# A minibinder against a Sphingobacterium faecium phosphopantetheinyl transferase

## The site

A methionine on a glycine-rich loop marks the binding site on the target, a 4'-phosphopantetheinyl transferase family protein from Sphingobacterium faecium. Nearby lies a patch of aromatic side chains bordered by charged residues. Every structure and binding outcome described here was predicted by computation, and none was measured.

Target sequence: MMIKIYYASLEQPLSNTDFQAHMQLLPRLMQDKISRLKRLEDQQVSLIGKLLLKKGLMDLGFEHVFAQVQYSSYGRPYVDDELDFNISHSGCYVVCAFSVGGTIGVDIELVRELDMQDFERVFHHEEWAAIQSAENRYRFFFDYWTAKESVIKAIGKGMSIPLKSIFVSNQQSIFKESVWYHKQILLFDQCICQIASDKLIDDVDLYEMKF

Starting binder sequence: GKLKKLIEAAENAVDKARAYVKLKLQSPGVSEEEKKELENQLELLDFYEDIVEKIKDAYEEKGGEDNFDEETVEFMEELLKKIYKIGEQFFDYD

Here is the predicted structure of the unmutated complex.
């Protein structure tokens, strides 16, 4: 299964002029969703996510479906095609992953120190033990976190899927009786980016976009 | 039963929502205004967690939903559905 990943960092915000010009390129529904975000920084990275989606659709020959993106009852964006995609951002880092012939989930997180106390109950006890014993515990935390989140986003049923119900082991996860396959993607030194699919992951092509 | 599944769903939704808020609070560049908003959301989620825990404890103490009157079951179910819906606000595919 071939996967294409489009990514960007927005270390300086777009000017108001550039932001509005890019917003005009989006379907009205996407414009409305972005405009409802309270923080301008959130609007900026959400816009970049949609621009990555637009570019990837164009490169894959699916440009015509950009205006046809729909949202499931759980809020997952999709198109009626063999193409799947998923978007994630953390800080100024934005990623859009594409798959043809399989389901795709992606999660990116900025690695940082945290107060881990309240997160114990959302991990399986074996996962938590591995995190707590690791020399690089914060990186291990985000390894497990992004692995779980990428699967949950691929399944597309939102809050109905507990984080603990995704058991992560050996580049795979088990959800109920289903096996999910992972690959960690090296996009930025400061981040961990995981993709997950219901199919074995072979080739991953990476495309950096500048704004 | 139905009540047991709703207790589990609401508990999981609140647990996930708290995790998302806690993670965002510790993101670099969060403003003081956003931090206060997130802390208020966390207090609200702590309140809902307490409610779900009390319903769960009552359910377990009575030995299941069949040992409650119908009106009490309906009240608990509606409350759990509202809590679950509030938790949904914290999940984002973008």
């Amino acid at each position: 299964m071939m996967i294409k990943i489009y990514y960007a960092s927005l270390e300086q915000p777009l000017s108001n002029t550039d932001f509005q010009a890019h917003m005009q390129l989006l379907p009205r529904l996407m414009q409305d969703k972005i405009s409802r975000l309270k923080r301008l920084e959130d609007q900026q990275v959400s816009l970049i996510g949609k621009l990555l989606l637009k570019k990837g659709l164009m490169d894959l020959g699916f440009e015509h479906v950009f205006a046809q993106v729909q949202y499931s009852s759980y809020g997952r964006p999709y198109v009626d095609d063999e193409l799947d995609f998923n978007i994630s951002h953390s800080g100024c880092y934005v990623v859009c992953a594409f798959s043809v012939g399989g389901t795709i989930g992606v999660d990116i997180e900025l690695v940082r120190e945290l107060d881990m106390q309240d997160f114990e109950r959302v991990f399986h006890h074996e996962e938590w033990a591995a995190i707590q014993s690791a020399e690089n515990r914060y990186r291990f935390f985000f390894d497990y976190w992004t692995a779980k989140e990428s699967v949950i986003k691929a399944i597309g049923k939102g809050m109905s899927i507990p984080l603990k119900s995704i058991f992560v082991s050996n580049q795979q996860s088990i959800f109920k009786e289903s096996v999910w396959y992972h690959k960690q993607i090296l996009l930025f030194d400061q981040c961990i980016c995981q993709i997950a699919s219901d199919k074995l992951i072979d080739d991953v092509d990476l495309y950096e976009m500048k704004f | 039963g139905k009540l047991k599944k709703l207790i589990e769903a609401a508990e999981n939704a609140v647990d996930k929502a708290r995790a998302y808020v806690k993670l965002k609070l510790q993101s670099p560049g969060v403003s003081e205004e956003e931090k206060k908003e997130l802390e208020n959301q966390l207090e609200l989620l702590d309140f809902y967690e307490d409610i779900v825990e009390k319903i769960k404890d009552a359910y377990e103490e009575k030995g299941g939903e069949d040992n409650f009157d119908e009106e009490t079951v309906e009240f608990m179910e509606e409350l759990l559905k509202k809590i679950y819906k509030i938790g949904e606000q914290f999940f984002d595919y973008d």

The 94-residue binder had three helices. Helix 1 lay across target F119, F142 and W145, while helix 3 and the C-terminal loop approached the target loop bearing that methionine, M159. Each variant was compared with the parent sequence, meaning the best design at that point, and all substitutions were in the binder.

## The rim of the interface

K35R+K82R+E88D left predicted binding essentially unchanged. Binder positions 35 and 82 made no lasting target contact with either lysine or arginine. In helix 3, E88 had rested against target M159, which the shorter aspartate only grazed. Binder Y84 also lost its hold on target M159 and the S160 backbone, without evident cost.

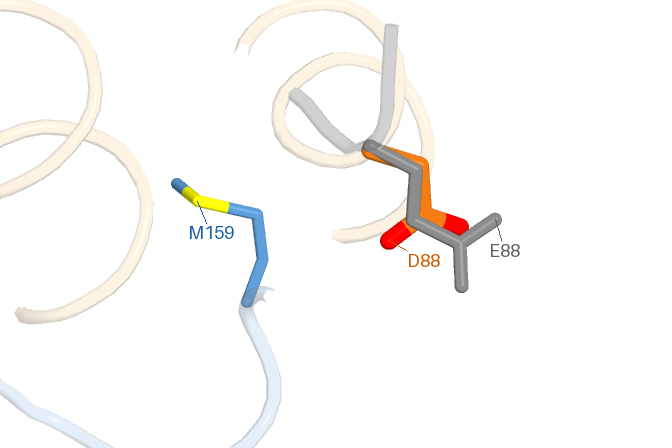
E88D beside target M159, with the old side chain in gray, the new one in orange and target residues in blue. Each close-up shows one of several predicted models, with close polar atoms joined by dashes; the description keeps to bonds found in a majority of the models.

With N12D+V73A+E88D, predicted affinity stayed about level. In helix 1, D12 kept the asparagine's packing on target P162 and added a salt bridge to target K164. Binder position 73 remained clear of the target, and D88 again drew back from M159. The new charge pair brought no net benefit in this combination.

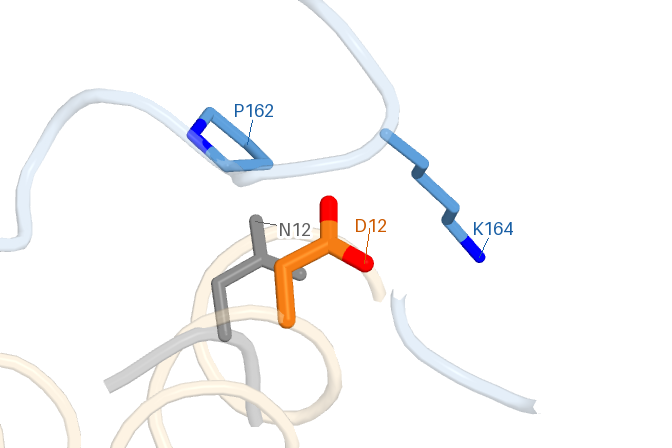
N12D with target P162 and K164.

K22Q+Y84H+E88Y also had little effect on predicted binding. Glutamine at helix 1 position 22 preserved packing on target D118 and F119 but gave up the salt bridge to D118. Binder H84 lost the tyrosine's backbone hydrogen bond and only brushed target S160, while binder Y88 still lay against M159. These positions appeared tolerant, although opposing effects could have cancelled.

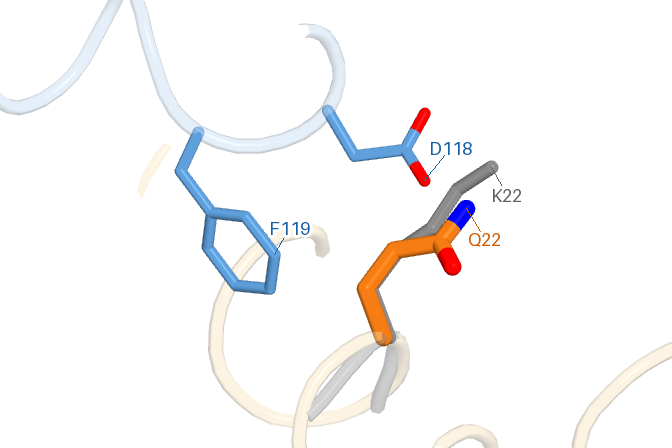
K22Q with target D118 and F119.

## Helix 1 and the methionine loop

K16D increased predicted affinity, and this variant became the parent sequence. The lysine, in helix 1, had hydrogen-bonded to the backbone of target G158 and I161. Aspartate instead bonded to the backbone of target L163, while still packing on M159 and L163. Binder N12 gained a hydrogen bond to target K164, and binder A19 reached target V122. A short carboxylate is a good acceptor for a backbone NH, and it may have let the helix sit more comfortably against the loop.

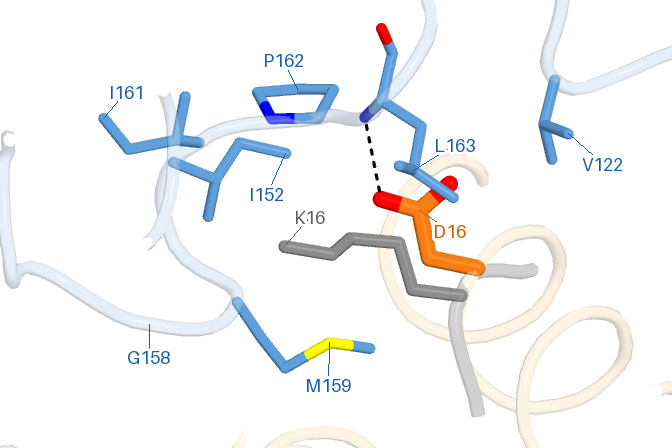
K16D with target G158, M159, I161, P162 and L163.

D16Y+F91Y+Y93F was predicted to destabilize the complex strongly. Binder Y16 reached target E149 but lost the L163 backbone bond, and binder A19 and Y20 parted from target V122 and W145, respectively. In the C-terminal loop, Y91 packed as the phenylalanine had. F93 kept the ring contacts but, lacking a hydroxyl, lost the hydrogen bonds to the target backbone at G156 to G158. Bulk at position 16 and the missing hydroxyl were both plausible causes.

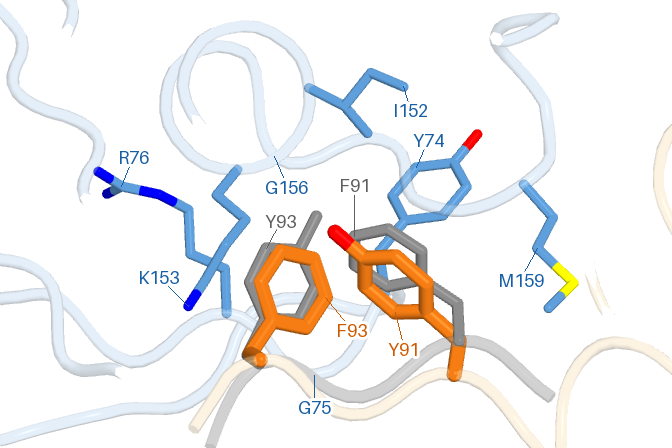
Y93F and F91Y with target Y74, R76, I152, K153, G156 and M159.

Predicted binding was reduced by D16S+Y20W+E34R. Binder S16 retained the aspartate's contacts. Binder Y20 had packed among target W145, E149, M159 and L163 and hydrogen-bonded to E149, whereas tryptophan kept only the M159 contact, suggesting that the larger ring fitted poorly. In helix 2, E34R turned a salt bridge with target R39 into a meeting of positive charges. The individual contributions could not be separated.

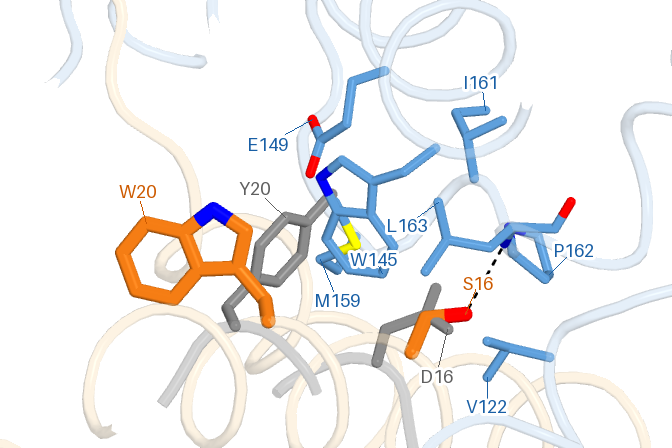
D16S and Y20W with target W145, E149, M159 and L163.

## The arginine flanks and the aromatic patch

E34Q alone made no appreciable difference to predicted affinity. Glutamine still lay against target R39 but could not form the salt bridge. That charge pair therefore seemed dispensable, as exposed ones often are because water competes for both partners.

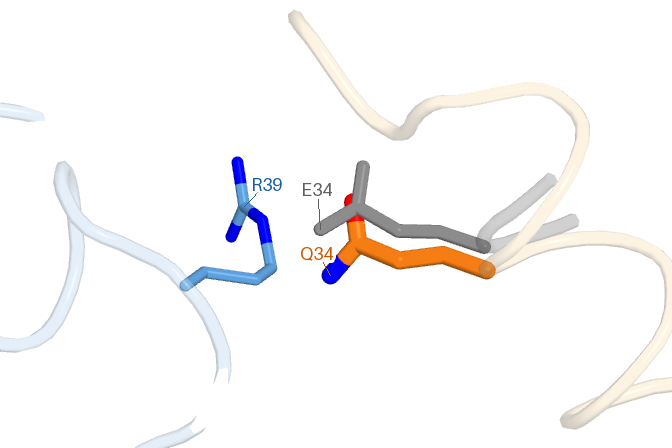
E34Q with target R39.

For N12H+L23K+E49A, predicted affinity was much lower. Binder L23, in helix 1, had nestled among target L114, F119, F142 and W145. Lysine gained a salt bridge to target E109 but lost L114 and F142 and brought its charge close to target R112. Binder H12 lost the hydrogen bond to target K164, and binder A49 lost the salt bridge to target R121. Placing a charge in the hydrophobic patch was the likeliest cause, although it was not tested alone.

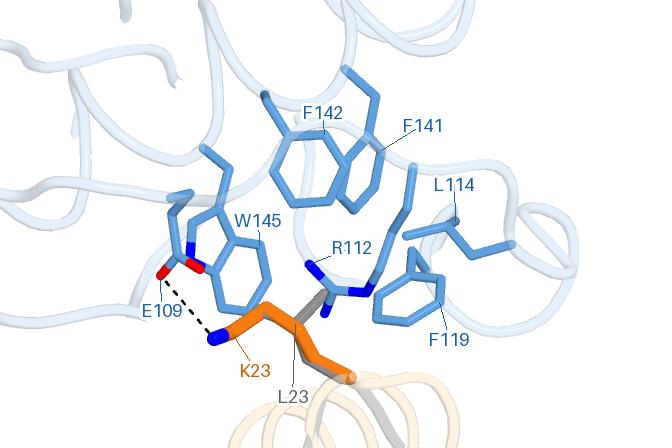
L23K with target E109, R112, L114, F119, F142 and W145.

## The methionine loop and neighboring loops

D16R+P28E+Y84M sharply decreased predicted affinity. Binder R16 formed a salt bridge to target E149 and bonded to the G158 backbone in place of L163. Binder A19 and L23 lost contact with target V122 and L114, respectively, hinting that the long side chain had shifted helix 1. Binder E28, in the loop after that helix, lacked the proline's packing on target L110 and R112, and binder M84 no longer engaged target S160. Any of these losses could have contributed.

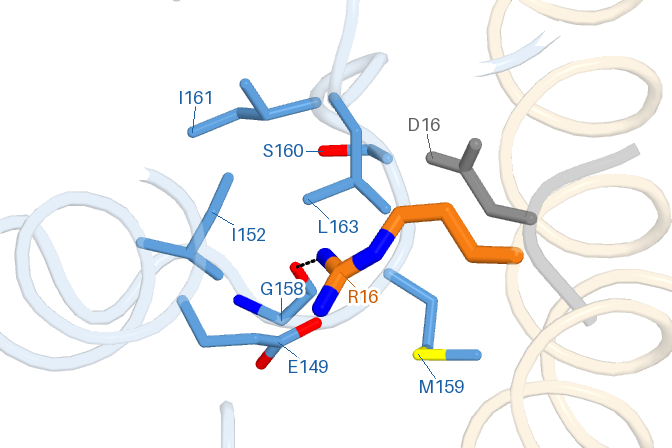
D16R with target E149, I152, G158, M159 and L163.

Predicted binding was unchanged by E88D on its own. The shorter side chain again made only glancing contact with target M159, and binder Y84 lost its bond to the target S160 backbone. Binder Q26 gained a hydrogen bond to target D118, one of several small shifts with no net effect.

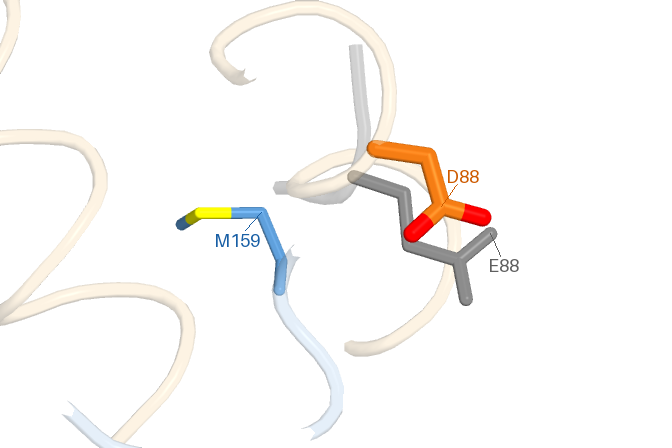
E88D with target M159.

S27T+E34R+Y93R was predicted to diminish binding. Binder T27 preserved the serine's hydrogen bond to target R112, while binder R34 again faced the like charge of target R39. Binder R93 paired with target E149 but abandoned the tyrosine's seat among target Y74, G75, R76, K153 and G156. Binder F91 also came away from target I152 and G158. A salt bridge was probably a poor exchange for this aromatic packing, though R34 may have shared the cost.

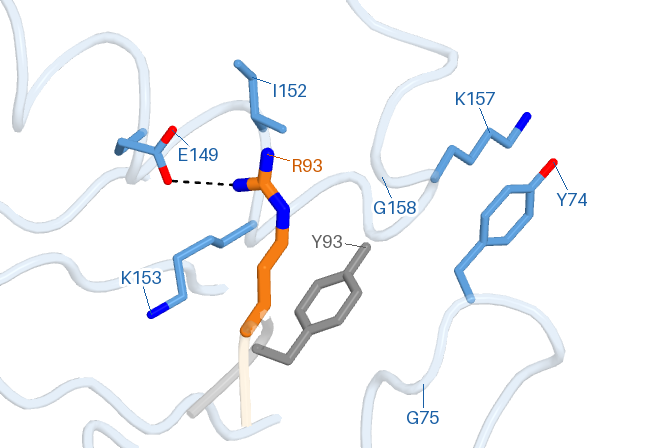
Y93R with target Y74, G75, E149, K153 and G158.

## Side chains around helix 1

E49D neither raised nor lowered predicted affinity noticeably. The shorter acid in helix 2 still formed the salt bridge to target R121, whose flexible side chain could presumably accommodate either length.

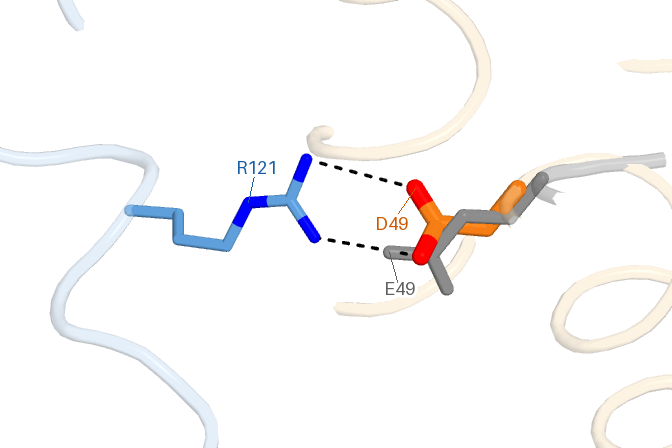
E49D with target R121.

N12D alone gave about the same predicted binding as the parent sequence. Packing on target P162 persisted, and the hydrogen bond to target K164 became a salt bridge. As in the earlier combination, adding a charge here offered no evident advantage.

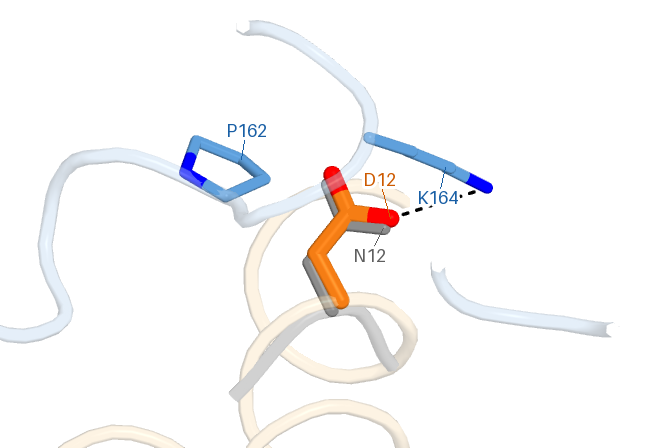
N12D with target P162 and K164.

D16F was predicted to destabilize the complex severely. The ring packed on target E149, M159 and L163, but its side chain could not hydrogen-bond to the L163 backbone. As in the Y16 variant, binder N12, A19 and Y20 lost their respective contacts with target K164, V122 and W145. This single substitution supported the inference that bulk at position 16 disturbs the seating of helix 1, consistent with the lysine, tyrosine and arginine results.

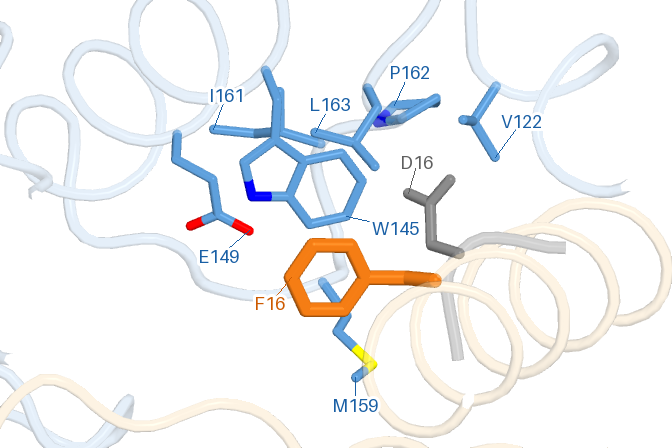
D16F with target V122, W145, E149, M159 and L163.

After K22Y, predicted affinity was little changed. Tyrosine covered target D118 and F119 without the lysine's salt bridge. Binder L23 lost some packing and binder S27 lost its bond to target R112, and the contacts did not explain why this cost so little.

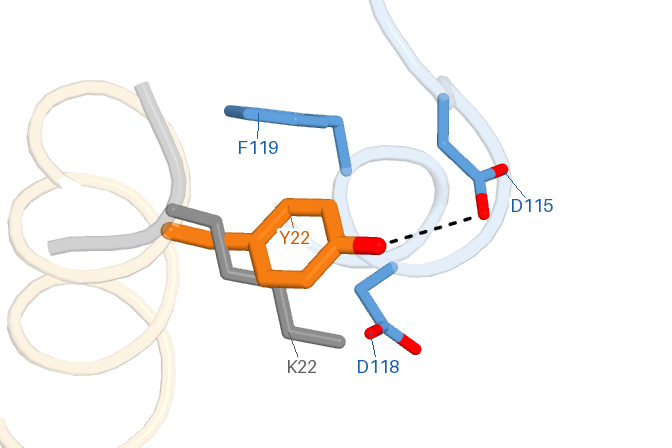
K22Y with target D115, D118 and F119.

## Helix 2, helix 3 and the binder loops

E34Q+N67Y+E88D improved predicted binding and was carried forward as the parent sequence. Binder Q34 replaced the salt bridge to target R39 with a hydrogen bond. Binder D88 now packed on target M159 and bonded to its backbone, while binder Y84 regained M159 but lost its S160 backbone bond. Position 67, in a binder loop, had no persistent target contact before or after. E34Q and E88D had each been neutral alone, so the gain may have come from their combination or from an indirect effect of N67Y.

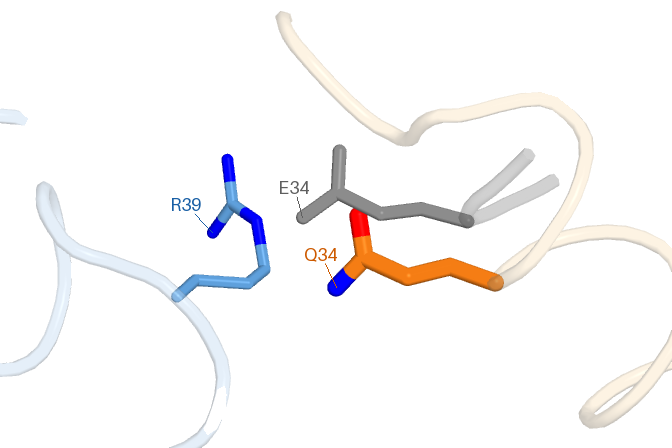
E34Q with target R39.

D92K lowered predicted affinity. The aspartate, in the C-terminal loop, had only skimmed target L37, and the lysine made no stable contact. Binder Y84 also slipped off target M159. These small changes did not readily explain the result, although a positive charge may be unwelcome near this lysine- and arginine-rich surface.

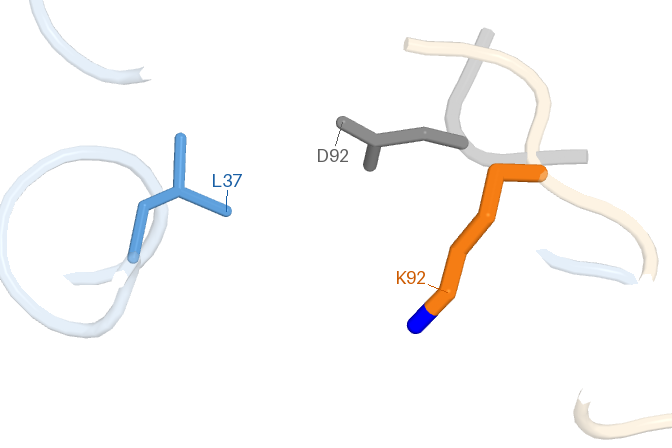
D92K with target L37.

## The interface as a whole

The best design carried K16D+E34Q+N67Y+E88D. Its predicted affinity was much higher than that of the starting binder, and its interface was modelled with confidence.

Final binder sequence: GKLKKLIEAAENAVDDARAYVKLKLQSPGVSEEQKKELENQLELLDFYEDIVEKIKDAYEEKGGEDYFDEETVEFMEELLKKIYKIGDQFFDYD

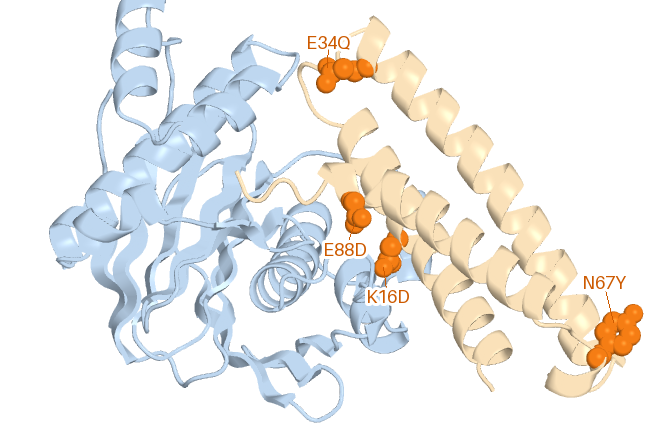
The final complex, with the target in pale blue, the binder in pale orange and side chains that differ from the start as orange spheres.

The predictions favored an interface carried by helix 1 and the C-terminal loop. The clearest preference was for aspartate at binder position 16, a short hydrogen-bond acceptor beside the target L163 backbone. Binder A19 and L23 supplied nonpolar packing on target F119 and W145, and binder Y20 combined ring packing with a hydrogen bond to target E149. Binder F91 and Y93 set aromatic rings against the target loop around G156 to M159, although Y93's backbone bonds were absent from the final model. Support for retaining positions 20, 23 and 93 came only from combined substitutions.

At the rim, the predictions tolerated several side chains at binder positions 12, 22 and 88 and either acid at 49, and they favored Q34, Y67 and D88 as a set. They disfavored large residues at position 16 and lysine at 92. Less certainly, they argued against tryptophan at 20, lysine at 23 and arginine at 34 or 93. On this target, they favored preserving close packing over trading it for a new salt bridge.